The target was a bacterial protein of the nuclear transport factor 2 family, with this sequence: MSRPFAEQFAEAWARPTPEGLMALLHPDVVLIQPHLPPIRGREASLREFRRLLAWLPQFHGEVTRWSESGGYVFIEWKMLLPLGRKTLSIPAVDRFLIRDGLGAERVVYFDQMRLIRAVAGNPQLWGGYLKYRFGR

The starting design was an 89-residue minibinder: SEYEDLLEELEDTLEFHLDIMEEAFEEAGLEFDEDGLLIPAGLEEDARIVYLMMKISVQDIARKRGVEISDEEFARLFRRALRRWRRRR

The two are predicted to dock like this:
């Protein structure tokens, strides 16, 4: 019996690893994020998750609610970003197109300025952020 | 004066920020732009984020002291800090 995709998403993001996150995704996945160019395929997606978790090893998420409609899954969740002494909580919504039980297209919506302002207040995170944002 | 002391503290803070940015850019294989922004081809919007981060940090420090640093004044402080930072090289 397969579990709802959103429950697998919740489990994977509660204690994320690059491989665990990739396991949610179709090998031909397209990741669409408001602050980066689209990312395509298994290798690029794993690289993205590795870079994110290298910068923020304690980054994780908590699902608030979700719904399914017409081959799509919509997930409202909180991105939890430990930034020095404080943890930033950013509300986000993910839209997944599901193919063969896997996420084939992911669009994430969140307020990028909340992230930028929080990082600006924590200079010790700037080096990692720049590598994540602009590194190869 | 208290205001002049604050401006000196902000300038010192910016030199510290520049040290952090230089190390990070070198590790990422990016050049640090003299005009206060790194602008590799295709990164113009993202280079403004680096400048914005430094501006937000400085303006927040000033605001906690009851001082509003305008974007124009920040630009002057940044240019002064950049010149001082470069003389150390």
């Amino acid at each position: 019996m397969s579990r709802p995709f959103a429950e697998q998403f919740a489990e994977a993001w509660a204690r994320p690893t690059p491989e665990g996150l990739m396991a949610l995704l179709h090998p031909d996945v397209v990741l669409i994020q408001p602050h980066l160019p689209p990312i395509r395929g298994r290798e690029a997606s794993l690289r993205e998750f590795r870079r994110l978790l290298a910068w923020l090893p304690q980054f994780h998420g908590e699902v608030t609610r979700w719904s399914e409609s017409g081959g799509y899954v919509f997930i409202e969740w909180k991105m939890l970003l430990p930034l020095g002494r404080k943890t930033l909580s950013i509300p986000a919504v993910d839209r997944f197109l599901i193919r063969d039980g896997l996420g084939a297209e992911r669009v994430v919506y969140f307020d990028q300025m909340r992230l930028i302002r929080a990082v600006a207040g924590n200079p010790q995170l700037w080096g990692g952020y720049l590598k994540y944002r602009f590194g190869r | 004066s208290e205001y002049e002391d604050l401006l000196e503290e902000l300038e010192d803070t910016l030199e510290f920020h520049l040290d952090i940015m230089e190390e990070a850019f070198e590790e990422a294989g990016l050049e640090f732009d003299e005009d206060g922004l790194l602008i590799p081809a295709g990164l113009e919007e993202d280079a403004r984020i680096v400048y914005l981060m430094m501006k937000i940090s400085v303006q927040d420090i000033a605001r906690k002291r009851g001082v509003e640093i305008s974007d124009e004044e920040f630009a002057r402080l940044f240019r002064r800090a950049l010149r001082r930072w470069r003389r150390r090289r």

The site lay at the target's C-terminal end, a largely helical stretch where the hydrophobic Ile116, Ala120, Trp126, Tyr129, Leu130 and Phe134 sat among basic residues such as Lys131 and Arg133. The binder met it with helix 1, helix 3 and the loop between them. Below, residues numbered above 100 are the target's and the rest are the binder's. All structures and binding outcomes were computed, and none came from an assay. Each variant was built on, and compared with, the baseline, meaning the best design up to that point.

## Ala24 to threonine

Threonine in place of Ala24, on helix 1, was predicted to hurt binding. Both residues packed against the target's Leu130, so the contacts did not explain the loss. Threonine is less comfortable in a helix and brings a hydroxyl to a greasy neighbour, either of which may have mattered. Alanine stayed.

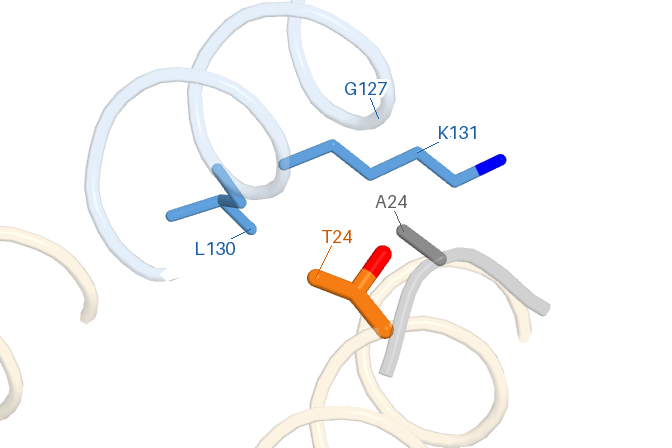
Threonine (orange) in place of Ala24 (gray), with the target's Gly127, Leu130 and Lys131 in blue. Here and below, any dashes link polar atoms that lie close in one sampled model; some don't hold up in repeat predictions, and the text doesn't count them.

## Ser57 to valine

Carrying valine in place of Ser57, the binder was expected to be much weaker. The serine, on helix 3, had rested against the target's Trp126, whereas the variant could not be placed reliably on the target. I suspect there was too little room for a branched side chain.

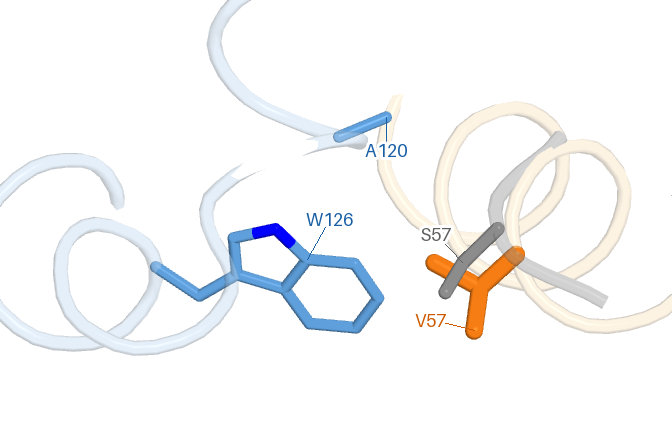
Valine in place of Ser57, with the target's Ala120 and Trp126.

## Met21 to tyrosine

In simulations of the complex, tyrosine in place of Met21 made binding far less favorable. From helix 1, the methionine had reached both Trp126 and Leu130 of the target. Tyrosine gave no dependable binding mode, perhaps because a rigid ring with a polar tip could not follow the same path as a flexible chain.

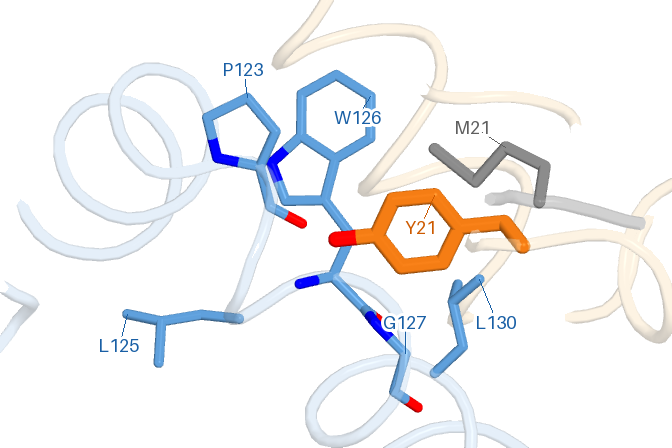
Tyrosine in place of Met21, overlaid on the baseline pose, with the target's Pro123, Trp126 and Leu130.

## His17 to isoleucine

Isoleucine in place of His17, on helix 1, hurt predicted binding badly. Histidine had packed on the target's Trp126, and without it the binder's position became uncertain. A more hydrophobic side chain was apparently no substitute for the flat, polar imidazole.

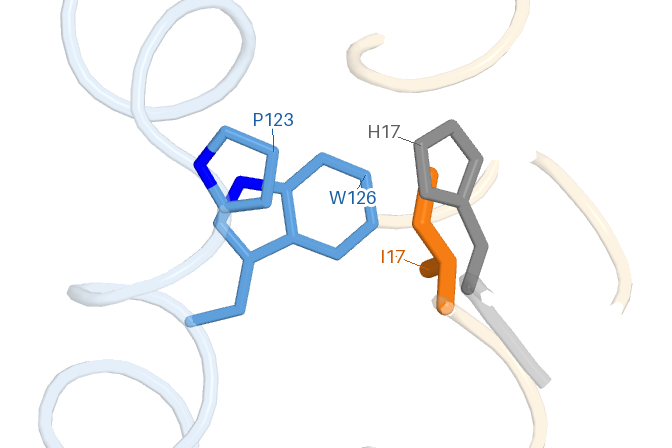
Isoleucine in place of His17, overlaid on the baseline pose, with the target's Pro123 and Trp126.

## Asp46 to proline

With proline in place of Asp46, on helix 3, the binder was predicted to be stronger. The aspartate's salt bridge to the target's Arg133 was lost, but proline still packed on Phe134. Nearby, the binder's Leu43 gained packing on Ile116 and a backbone hydrogen bond to Arg133, while Ile49 reached Tyr129. Proline is well suited to the first turn of a helix, and may have set the preceding loop in a better position. This variant became the baseline.

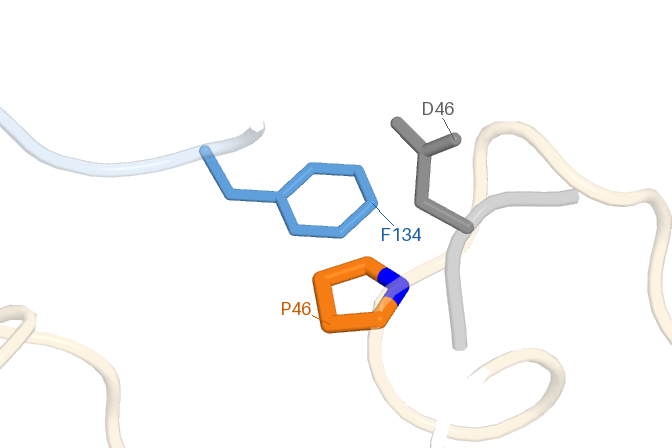
Proline in place of Asp46, with the previous binder overlaid on the new pose, beside the target's Phe134.

## Ile49 to methionine

In the modelled complex, methionine in place of Ile49 bound about as favorably as the baseline. Both packed from helix 3 against the target's Ile116, Tyr129 and Phe134, although the binder's Leu43 lost touch with Ile116. The patch seemed to accept either hydrophobic shape, and isoleucine was retained.

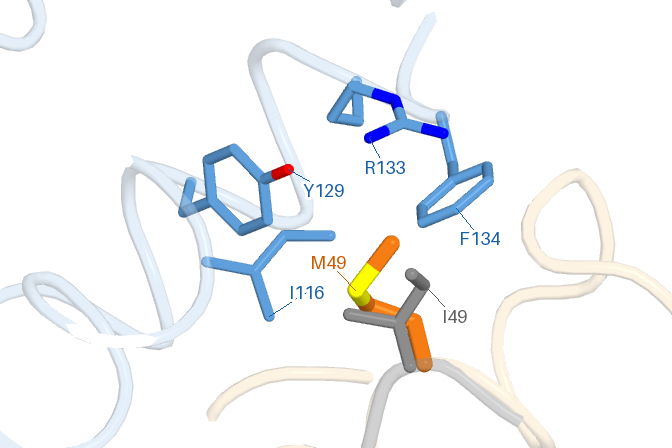
Methionine in place of Ile49, with the target's Ile116, Tyr129, Arg133 and Phe134.

## Leu52 to isoleucine

Isoleucine in place of Leu52 left predicted binding essentially unchanged. Leucine on helix 3 had only grazed the target's Met113, and isoleucine brushed both Met113 and Ile116. Such glancing contacts probably contributed little either way, and the baseline stood.

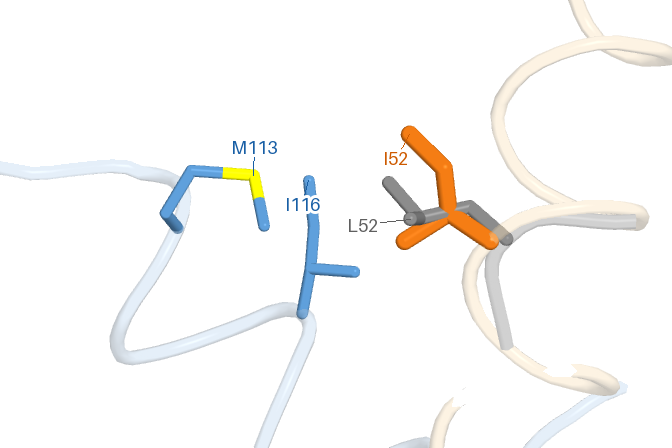
Isoleucine in place of Leu52, with the target's Met113 and Ile116.

## Glu44 to lysine

Carrying lysine in place of Glu44, the binder was expected to be about as strong as before. The loop glutamate had skimmed the target's Arg133 and Phe134, while lysine made no lasting contact. The binder's Glu45 instead formed a salt bridge with Arg133 and packed on Phe134. Meanwhile, Leu43 lost its Ile116 contact and its hydrogen bond to Arg133, and Ile49 left Tyr129. Gains and losses seemed to cancel, and the mutation was not kept.

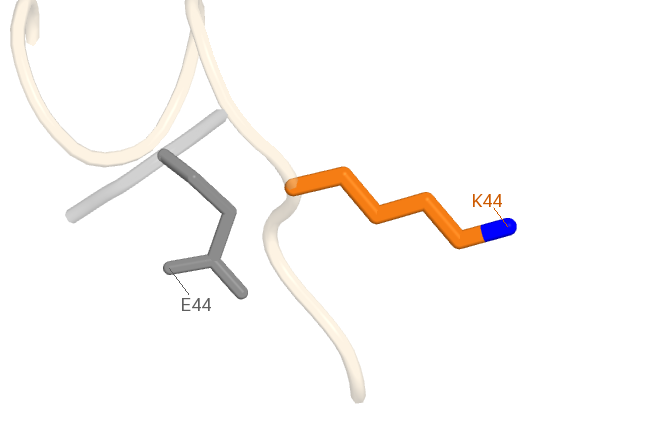
Lysine in place of Glu44, with the previous binder overlaid on the new pose and no target residue close enough to draw.

## His17 to valine

In simulations, the variant with valine in place of His17 bound far less favorably. Where histidine had lain against the target's Trp126, valine left the complex without a convincing arrangement. Like isoleucine, it is branched and nonpolar, and presumably could not reproduce what the imidazole offered.

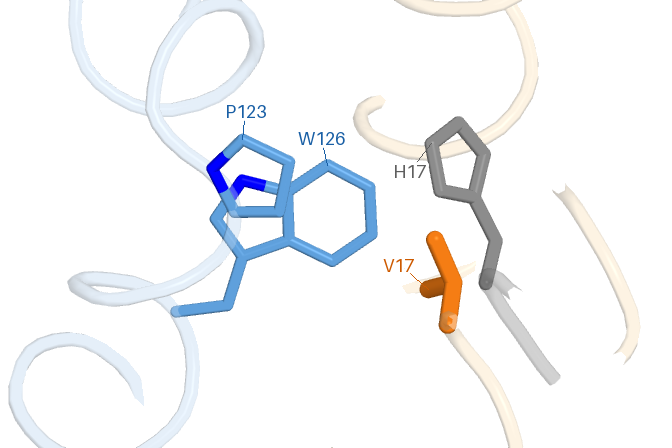
Valine in place of His17, with the target's Pro123 and Trp126.

## Val50 to phenylalanine

Phenylalanine in place of Val50, on helix 3, made little difference to predicted binding. The ring kept valine's contact with the target's Leu130 and also reached Trp126. Around it, the binder's Met21 lost Trp126, Ala28 lost Lys131, and Leu30 moved from Phe134 to Leu130. The extra bulk appeared merely to redistribute the packing, so valine remained.

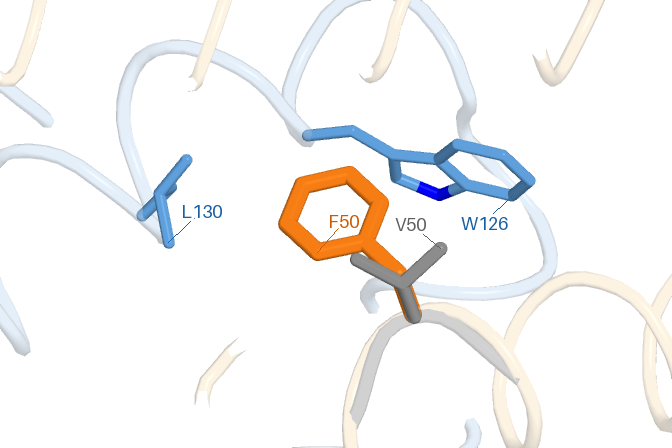
Phenylalanine in place of Val50, with the target's Trp126 and Leu130.

## Leu43 to glutamate

With glutamate in place of Leu43, the binder was predicted to match the baseline. The loop leucine had packed on the target's Gln112 and Ile116, with its backbone hydrogen-bonded to Arg133, and glutamate held none of these steadily. The contacts did not explain why that cost so little, but the result cautioned against crediting Leu43 for the earlier gain with Pro46. Leucine stayed.

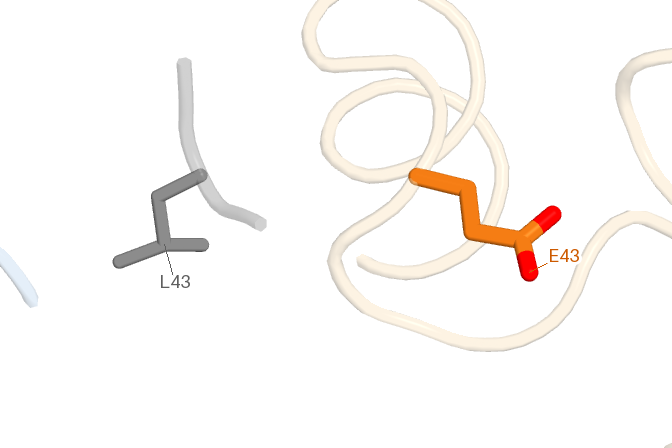
Glutamate in place of Leu43, with the previous binder overlaid on the new pose and no target residue within drawing range.

## Ile56 to arginine

In the calculations, arginine in place of Ile56 bound much less favorably. Isoleucine on helix 3 had packed against the target's Arg117 and Ala120, and the variant found no trustworthy pose. The likely trouble was replacing a compact hydrophobic group with a long, positive one beside an arginine of the target.

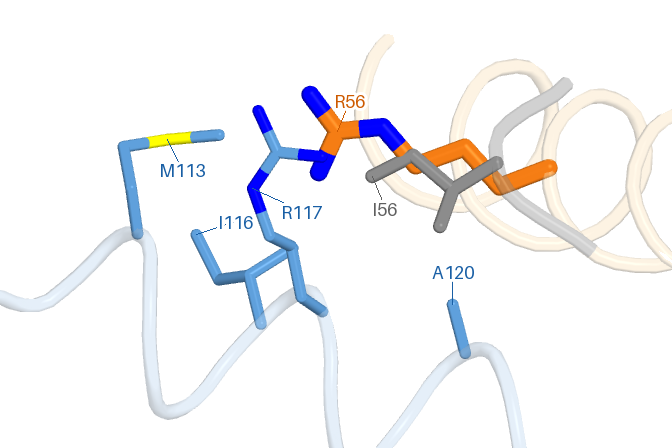
Arginine in place of Ile56, with the target's Met113, Ile116, Arg117 and Ala120.

## Met53 to glutamine

Glutamine in place of Met53 was predicted to hurt binding severely. Methionine had projected from helix 3 into a hydrophobic hollow formed by the target's Val119, Ala120, Trp126 and Tyr129. With glutamine, the docking became unreliable. The two are similar in length, which pointed to the cost of burying a polar amide.

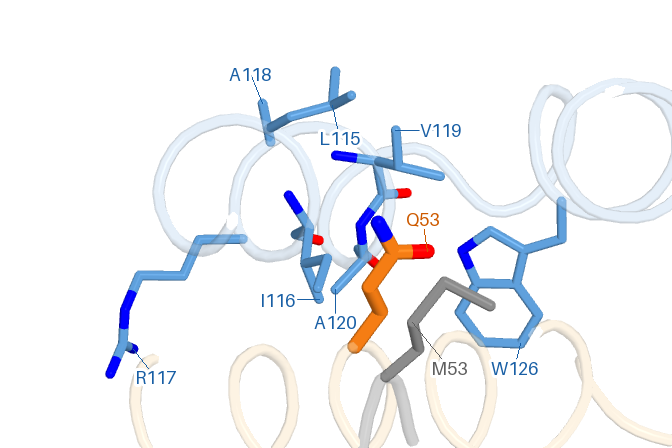
Glutamine in place of Met53, overlaid on the baseline pose, with target residues including Ile116, Val119, Ala120 and Trp126.

## Ile20 to leucine

Carrying leucine in place of Ile20, the binder was expected to be neither stronger nor weaker. Isoleucine on helix 1 had lightly touched the target's Pro123 and Trp126. Leucine settled on Pro123 alone, while the binder's Leu43 lost Ile116. This looked like a tolerant edge of the interface, and the baseline was unchanged.

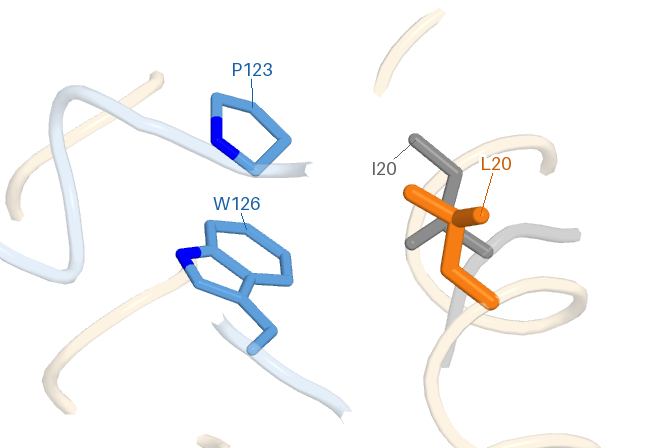
Leucine in place of Ile20, with the target's Pro123 and Trp126.

## His17 to proline

In simulations, proline in place of His17 made binding far less favorable. Proline still touched the target's Trp126, but the binder's Met21 lost Trp126, Leu30 lost Phe134 and Leu43 lost Ile116. Glu45 gained a salt bridge to Arg133 and packing on Phe134, evidently without compensating. Besides removing the imidazole, a proline in the middle of helix 1 may have distorted the backbone.

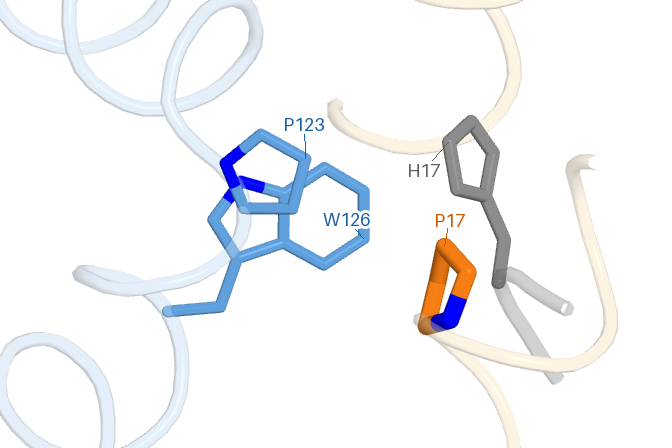
Proline in place of His17, with the target's Pro123 and Trp126.

## Met53 to leucine

Leucine in place of Met53 helped predicted binding. It kept methionine's packing on the target's Val119, Ala120 and Trp126, though it no longer reached Tyr129. Leucine is nonpolar, unlike the glutamine tried here, and has less flexibility to give up on binding than methionine, which may explain the gain. The variant became the baseline, carrying Pro46 and Leu53.

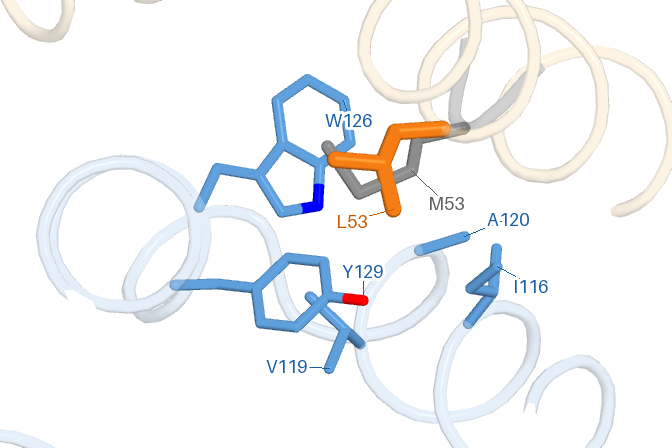
Leucine in place of Met53, with the target's Ile116, Val119, Ala120, Trp126 and Tyr129.

## His17 to phenylalanine

With phenylalanine in place of His17, the binder was predicted to be much weaker. The new ring packed on the target's Trp126 as histidine had, and the loss of contact between the binder's Leu43 and Ile116 hardly explained so large a drop. Taken with isoleucine, valine and proline, this suggested that histidine's particular size or polarity mattered, and that an aromatic ring alone was not enough. Histidine stayed.

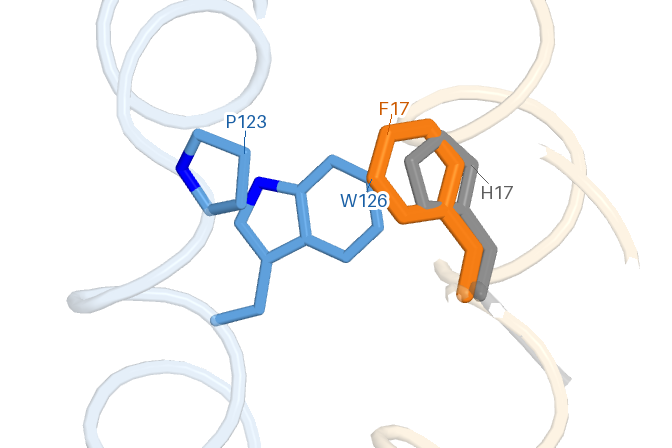
Phenylalanine in place of His17, with the target's Pro123 and Trp126.

## What the target wanted

The best design carried proline in place of Asp46 and leucine in place of Met53. It was predicted to bind far better than the starting design, with a confidently modelled interface.

Its sequence was: SEYEDLLEELEDTLEFHLDIMEEAFEEAGLEFDEDGLLIPAGLEEPARIVYLLMKISVQDIARKRGVEISDEEFARLFRRALRRWRRRR

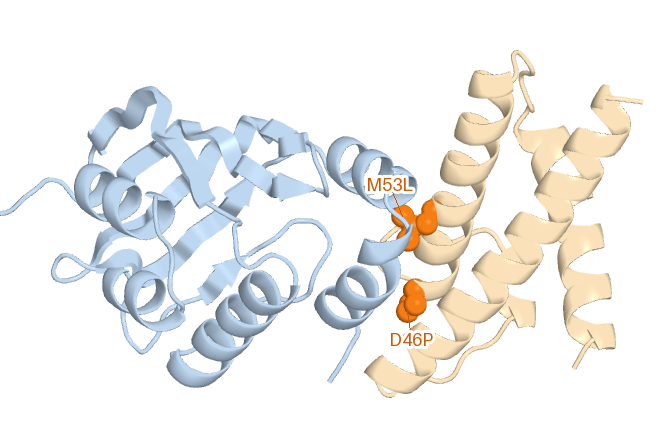
The final complex, with the target pale blue, the binder pale orange, and the side chains of Pro46 and Leu53 as orange spheres.

The predictions favored a close fit around the target's Trp126, supplied by the binder's His17, Met21, Leu53, Met54 and Ser57. They preferred histidine at 17 over every replacement tried, a flexible methionine over tyrosine at 21, and a small serine over valine at 57. Position 53 called for a nonpolar side chain against the target's Val119 and Ala120, with leucine the best of those tested. Next to it, position 56 favored hydrophobic isoleucine against Arg117 and Ala120.

Toward the target's C terminus, the models favored proline at 46 against Phe134, even at the price of a salt bridge. Hydrophobic residues at 49 and 50 covered Tyr129 and Leu130, with some latitude in shape. Phe25 and Leu30 added packing on Leu130 and Phe134, but were never varied. Positions 20, 43, 44 and 52 each tolerated the mutation tried, without predicted benefit.

The changes to avoid, on these predictions, were a polar amide at 53, a positive charge at 56, extra bulk at 21, 24 or 57, and the loss of His17.